# Mutating a nanobody against 4-carboxymuconolactone decarboxylase

The target was 4-carboxymuconolactone decarboxylase from Pseudomonadota: MKDAMERGLAVFEQLRGAERARNMADSMTDGKFGASMAALSIDFVFGSVWAREGLDRRARSLVTLGILIALRQRDELKNHVRIALTNGLSMGEIEEVMIQASVYAGFPAAHTASNAAAEVLEALEIERGSAVNGR

The starting nanobody, numbered sequentially along its chain: QVQLVESGGGLVQAGGSLRLSCGASGTISDFDEMGWYRQASGKQRELVASILSNGRTNYADSVKGRFTISRDNAKNTVYLQMNSLKPEDTAVYYCKAADVDGGTIYLYWGQGTQVTVSS

Modelled complex:
């Protein structure tokens, strides 16, 4: 039976990759400011919440994106757009999250989120369906 | 300090095949996306193919069915298998990688490798 720390590093690796997981593991023990928060992140966020089976990874990404839009967390939203793609969300589904959030978090928050998401999608060469260009 | 290095370009007759490789020098990285662009003489650089860390791919319409992008995570290398080459595929091919970390987008480009397809 894995403890939450071991499970958290495994989940983090699945979401962010092996290099980032190694860097995170190192930062938990390097004695610098932030080491305790890194350890709590792995243990709780990834090992105790993201690892739960009650919602799948896609559904967890949908919930997370909505919260980050409402809280106007631009940088973390960008990280979670990338994670959502890893978890199988399409560009169109990410756009629907922005549209849905506009109703409950307000249009300015959704617009800011949409712009941040566009930066990530463009950089990763993800295009919304291009019926006009690509026929 | 990440640098991308392309190889596998060259001269080939129409209908032939080439396989391009691109490796990252320096430390191993978890690139969120790797891909290939090309630039023909007098034209703008255009996307050829891209691949995400989860294996999801995107191709330009002009190369679908002929080109296949793949990724070897153990070697931190991306490949482009180019089949049924046409003179229109003649270009300098550039490797590209992208990372999203801490809200910052990092882009890396290779120096390019020439592909020439003769009639």

Every structure and effect described here was computed by a predictive model, not measured.

1. With S29L and L52F, the modelled interface improved, and this mutant became the reference. In the binder's CDR2, Leu52 had rested against target Ile126, whereas the larger Phe52 reached target Arg82, Leu85, Thr86 and Leu124. An aromatic ring plausibly covered this largely nonpolar patch better. Leu29 in CDR1 only grazed target Glu19, though its share of the gain could not be separated.

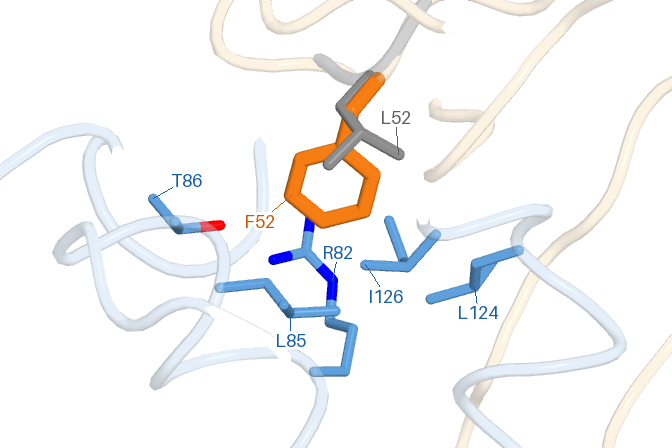
L52F, with the old side chain in gray, the new one in orange, and target Arg82, Leu85, Thr86, Leu124 and Ile126 in blue. Only one of the repeated predictions is pictured each time, with dashes for its possible hydrogen bonds; the text follows the consensus of the predictions, so the two can differ.

2. K96I and D99E, both in CDR3, sent predicted affinity sharply down. Binder Lys96 had formed a salt bridge with target Glu125 and a hydrogen bond to the Ala123 backbone, while binder Asp99 had paired with target Arg20. The mutant could not be placed reliably. Glutamate preserved its position's charge, so losing the lysine seemed the likelier cause.

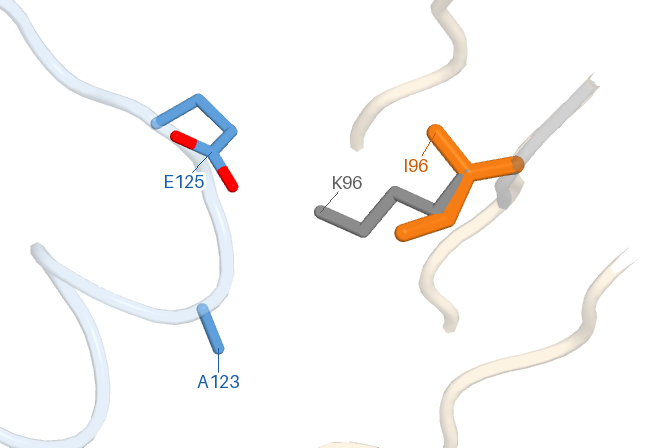
K96I, overlaid on the reference pose, with target Ala123 and Glu125.

3. The mutant carrying D30Y and D99Y came out far behind in the prediction. Asp30 in CDR1 had hydrogen-bonded to the backbone of target Ala18, Glu19 and Arg20, at the start of a helix, where a small carboxylate is well suited. Tyrosine probably could not copy that arrangement, and the charge of binder Asp99 was gone too. No dependable binding pose emerged.

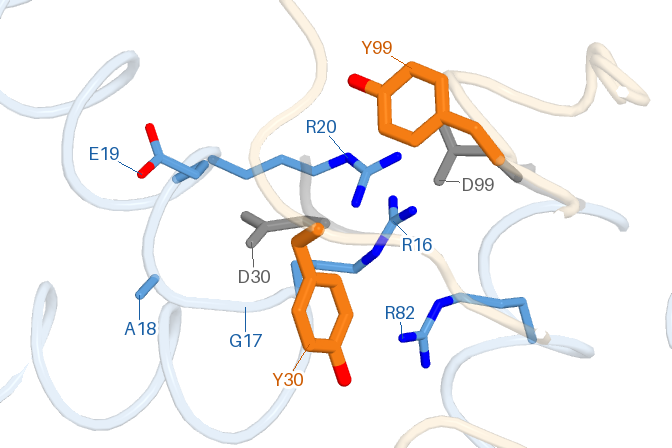
D30Y and D99Y, overlaid on the reference pose, with target Arg16 through Arg20 and Arg82.

4. Computed binding went up with E33A and Y106S, and both were carried forward. Binder residue 33 touched target Leu124 before and after, while residue 106 had no consistent contact in either form. Removing an acid near target Glu125 may have eased repulsion, but the contacts offered no clear explanation, and binder Phe52 even lost its packing against target Arg82.

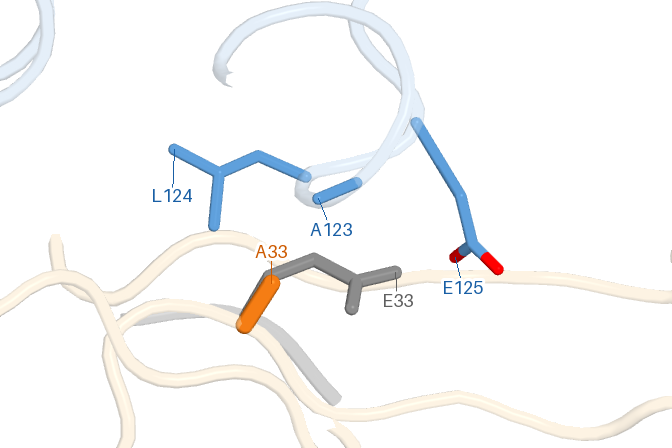
E33A beside target Ala123, Leu124 and Glu125.

5. Combining D30Y with G103E made the modelled interface deteriorate badly. Binder Tyr30 still lay against target Gly17 but lacked the aspartate's hydrogen bonds to the Ala18 and Glu19 backbone. In CDR3, Glu103 gained a backbone hydrogen bond to target Lys78 yet brought its negative charge close to target Asp75. Either the lost bonds or the repulsion could have been responsible.

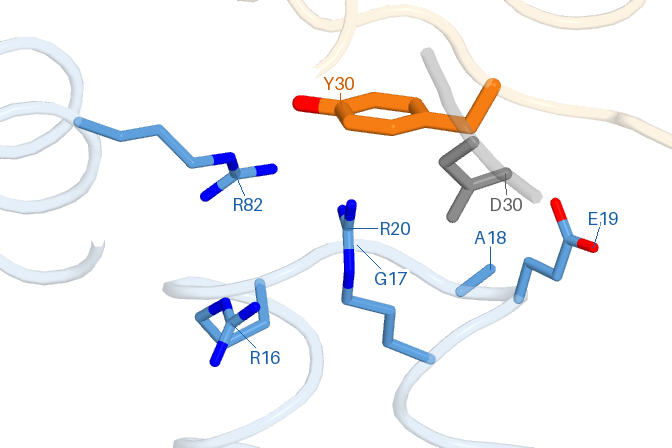
D30Y with target Arg16 through Arg20 and Arg82.

6. After I28H and R56L, predicted binding was essentially unchanged, and the reference stayed. Binder residue 28 brushed target Glu19 either way. Leu56 in CDR2 gave up the arginine's hydrogen bonds to the backbone of target Leu85 and Leu89 and only skimmed Ile126. Those bonds were apparently dispensable, or were offset by new packing of binder Val100 against target Lys78.

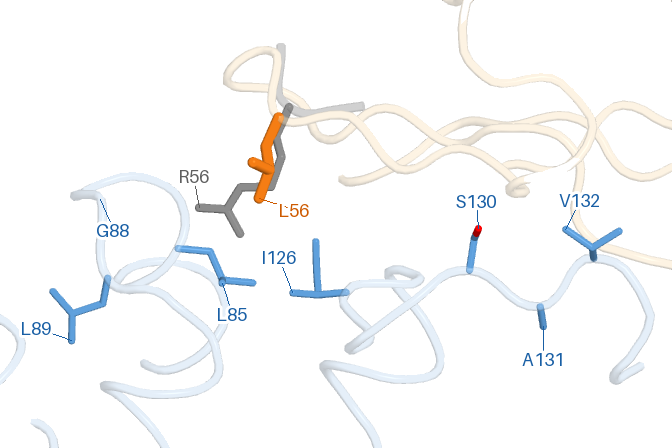
R56L among target residues including Leu85, Leu89 and Ile126.

7. Predicted affinity fell steeply with K96L and D99H. These CDR3 mutations removed the charged partners of target Glu125 and Arg20, and the model found no trustworthy placement for the nanobody. Like isoleucine earlier, leucine offered nothing to an acidic neighbor, which again suggested a need for binder Lys96, although residue 99 had changed both times.

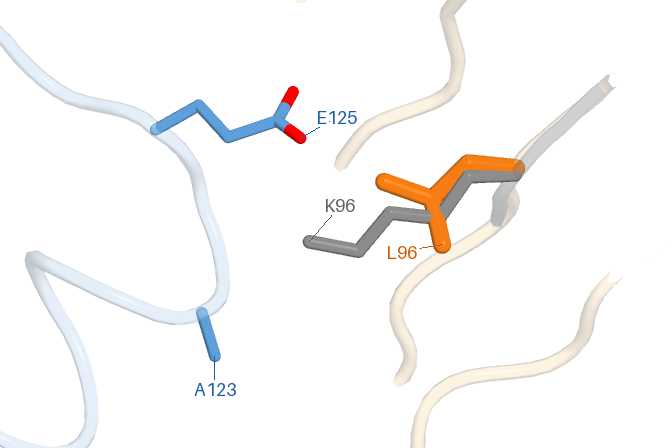
K96L, superimposed on the reference pose, with target Ala123 and Glu125.

8. D32S and I105V greatly reduced predicted binding. Asp32 in CDR1 had formed salt bridges with target Arg20 and Arg82. Serine could hydrogen-bond to Arg82 and touch target Leu124, but it had no charge to balance the arginines. In CDR3, the shorter Val105 hardly reached target Glu119, Val120 and Ala123, where isoleucine had packed. Both losses plausibly mattered.

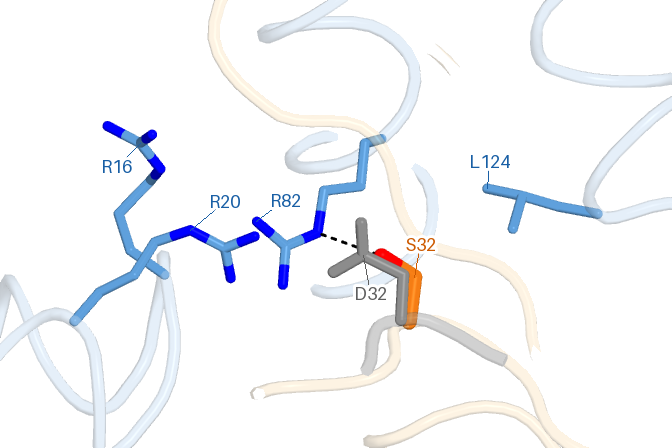
D32S with target Arg16, Arg20, Arg82 and Leu124.

9. With F52I and R56N in CDR2, computed binding went down a long way. Ile52 kept the contact with target Leu124 but traded Leu85 for Ile126. Asn56 lay against target Val132 instead of bonding to the backbone of Leu85 and Leu89. Since the binder had tolerated losing Arg56 in mutant 6, suspicion fell mainly on the missing aromatic ring.

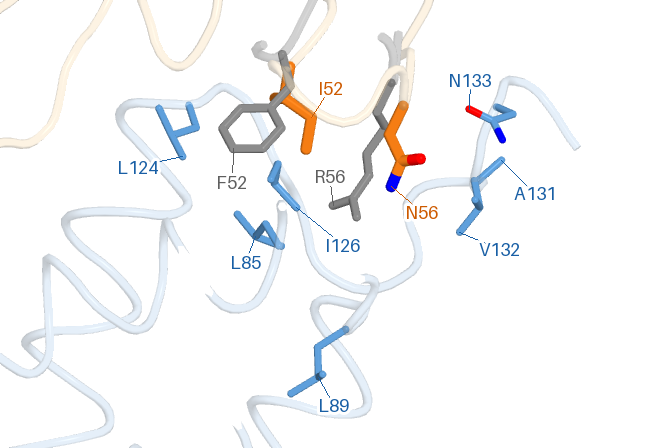
R56N and F52I with target residues including Leu85, Leu89, Leu124, Ile126 and Val132.

10. The pair S53Y and D99A came out ahead in the prediction and joined the reference. Tyr53 in CDR2 exchanged the serine's hydrogen bond to target Arg82 for packing against Gly17. Binder Ala99 lost the salt bridge to target Arg20, which gained a hydrogen bond to the backbone of binder Val100. Asp99 was therefore not essential here, hinting that its companion mutations explained the earlier setbacks. The bond from binder Lys96 to target Ala123 also disappeared.

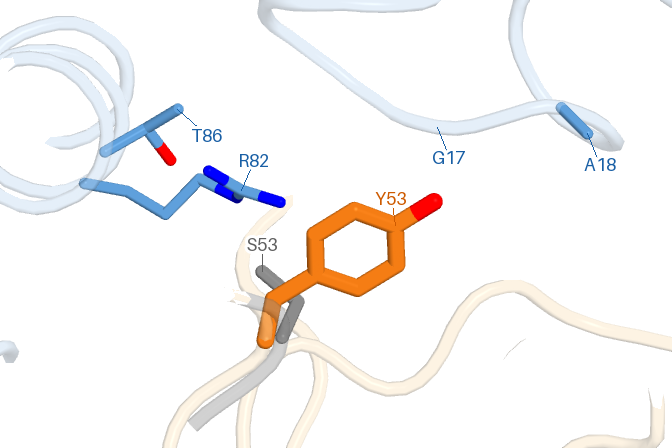
S53Y with target Gly17, Ala18, Arg82 and Thr86.

11. D30Y together with N58A caused a large fall in predicted affinity. Binder Tyr30 leaned on target Glu19 and Arg20 without the aspartate's hydrogen bonds to their backbone. Ala58 in CDR2 lost the asparagine's bond to the target Glu125 backbone and its packing against Glu127. Every mutant containing D30Y had fared poorly, which implicated it, although it never appeared alone.

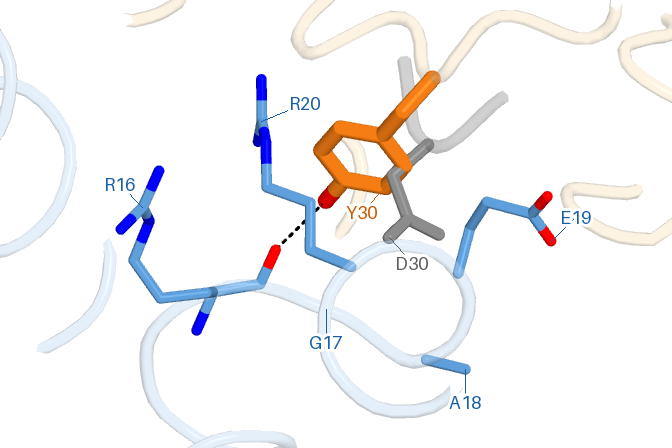
D30Y beside target Arg16 through Arg20.

12. The modelled interface deteriorated severely under D32M and S50G. Methionine removed the binder's charge between target Arg20 and Arg82, and glycine removed the CDR2 hydroxyl that had bonded to the target Glu125 backbone. The resulting pose was too uncertain to read, but the outcome agreed with mutant 8 in suggesting a preference for an acid at position 32.

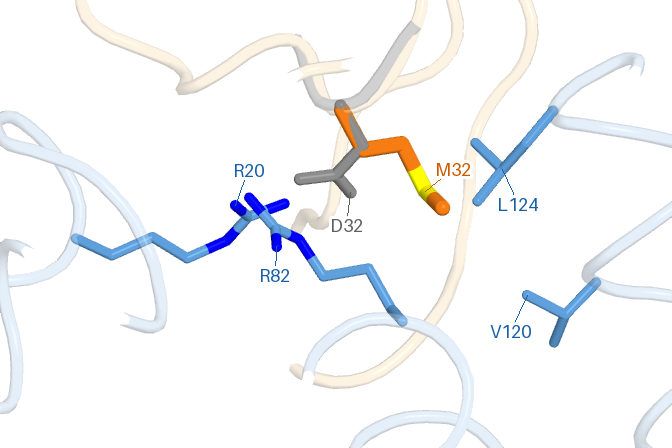
D32M, overlaid on the reference pose, with target Arg20, Arg82, Val120 and Leu124.

13. Predicted binding was much reduced by S50L and Y59K in CDR2. Leu50 still touched target Glu125 but could not hydrogen-bond to its backbone, and binder framework residue Leu47 lost its contact with that glutamate. Extra bulk may have disturbed a snug site. Binder residue 59 merely swapped a glancing contact with target Glu127 for one with Val132.

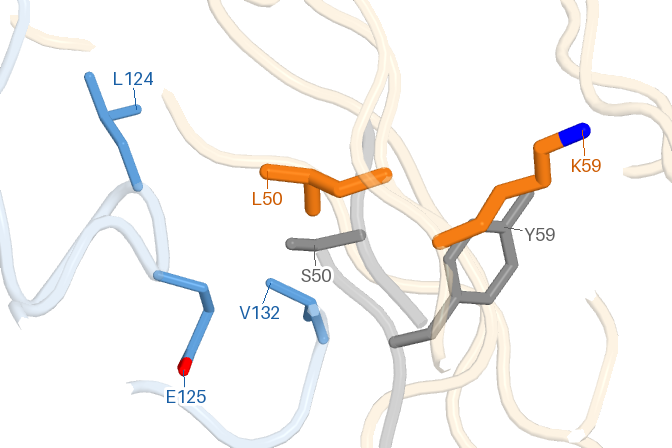
S50L and Y59K with target Leu124, Glu125 and Val132.

14. For L29I and Y53L, computed binding went down. Binder residue 29 stayed at the fringe of target Glu19. Leu53 made only faint contact with target Arg16, Gly17 and Arg82, whereas tyrosine had settled against Gly17. A flat ring may have suited the exposed backbone at glycine better than a branched chain.

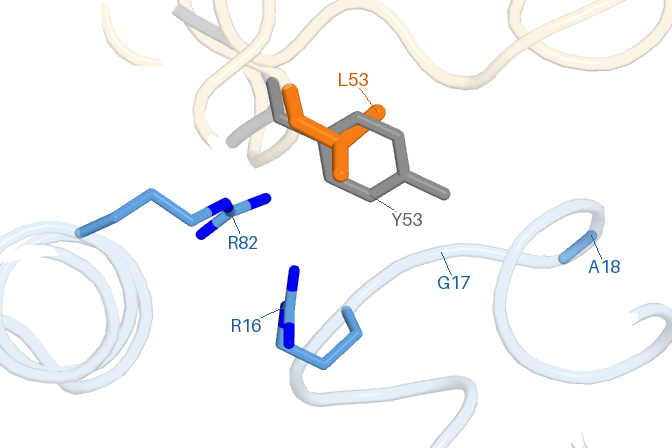
Y53L with target Arg16, Gly17, Ala18 and Arg82.

15. A33V and F52I left the mutant far behind in the prediction. Binder Val33 touched target Leu124 as alanine had. Binder Ile52, however, lost the ring's packing against target Arg82, Leu85 and Thr86 and scarcely reached Leu124 and Ile126. Packing of binder Leu47 and Ser50 against target Glu125 also vanished. New contacts from binder Tyr53 to target Arg82 evidently did not compensate.

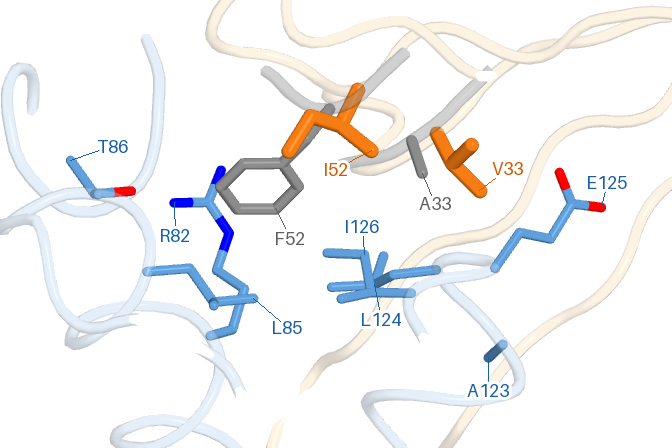
F52I and A33V with target Arg82, Leu85, Thr86 and Ala123 through Ile126.

16. With I28L and L107G, predicted affinity fell sharply. Binder Leu28 kept the packing against target Glu19, and Gly107 lost only a light touch on target Ala123, so the direct contacts did not explain the drop. Glycine may have loosened CDR3, where the Val100 backbone lost its hydrogen bond to target Arg16.

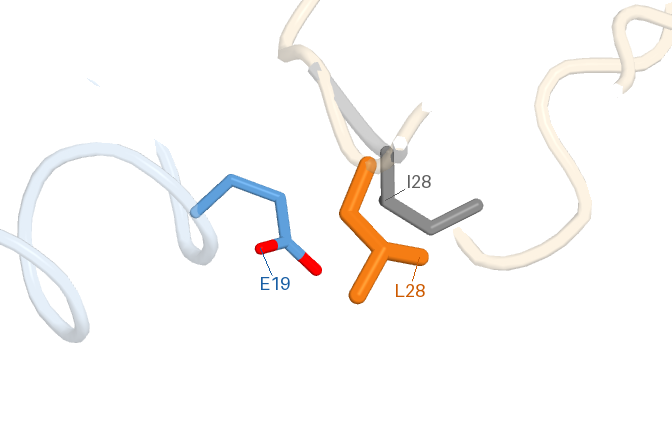
I28L beside target Glu19.

The best design overall was mutant 10, which carried S29L, E33A, L52F, S53Y, D99A and Y106S. It came out far ahead of the starting nanobody in the prediction, with a confidently modelled interface.

Its sequence: QVQLVESGGGLVQAGGSLRLSCGASGTILDFDAMGWYRQASGKQRELVASIFYNGRTNYADSVKGRFTISRDNAKNTVYLQMNSLKPEDTAVYYCKAAAVDGGTISLYWGQGTQVTVSS

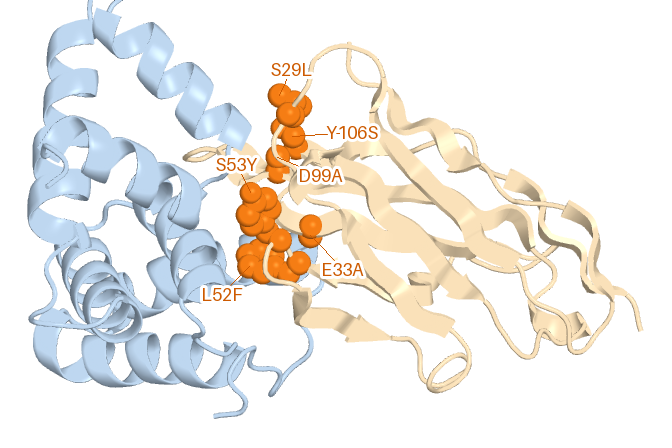
The final complex, with the target in pale blue, the binder in pale orange and the side chains that differ from the start as orange spheres.

Because mutations came in pairs, the preferences of single positions remained inferences. On the target's basic side, the predictions favored small acids in the binder: Asp30 against the backbone of target Ala18 to Arg20, and Asp32 between target Arg20 and Arg82. Around target Glu125, they favored a positive Lys96 and the small polar Ser50 and Asn58. For packing, they favored aromatic Phe52 on the patch around target Leu85 and Leu124, Tyr53 on target Gly17, a compact Ala33 on target Leu124, and Ile105 along the target helix bearing Val120. Binder Tyr37, Leu47, Val100 and Asp101 also lined the interface but were never varied, while Arg56 and Asp99 appeared replaceable.

The predictions argued against neutralizing binder positions 30, 32 or 96, replacing the rings at 52 and 53 with branched chains, and removing the hydroxyl at 50. More tentatively, they disfavored an acid next to target Asp75 and a glycine at binder position 107.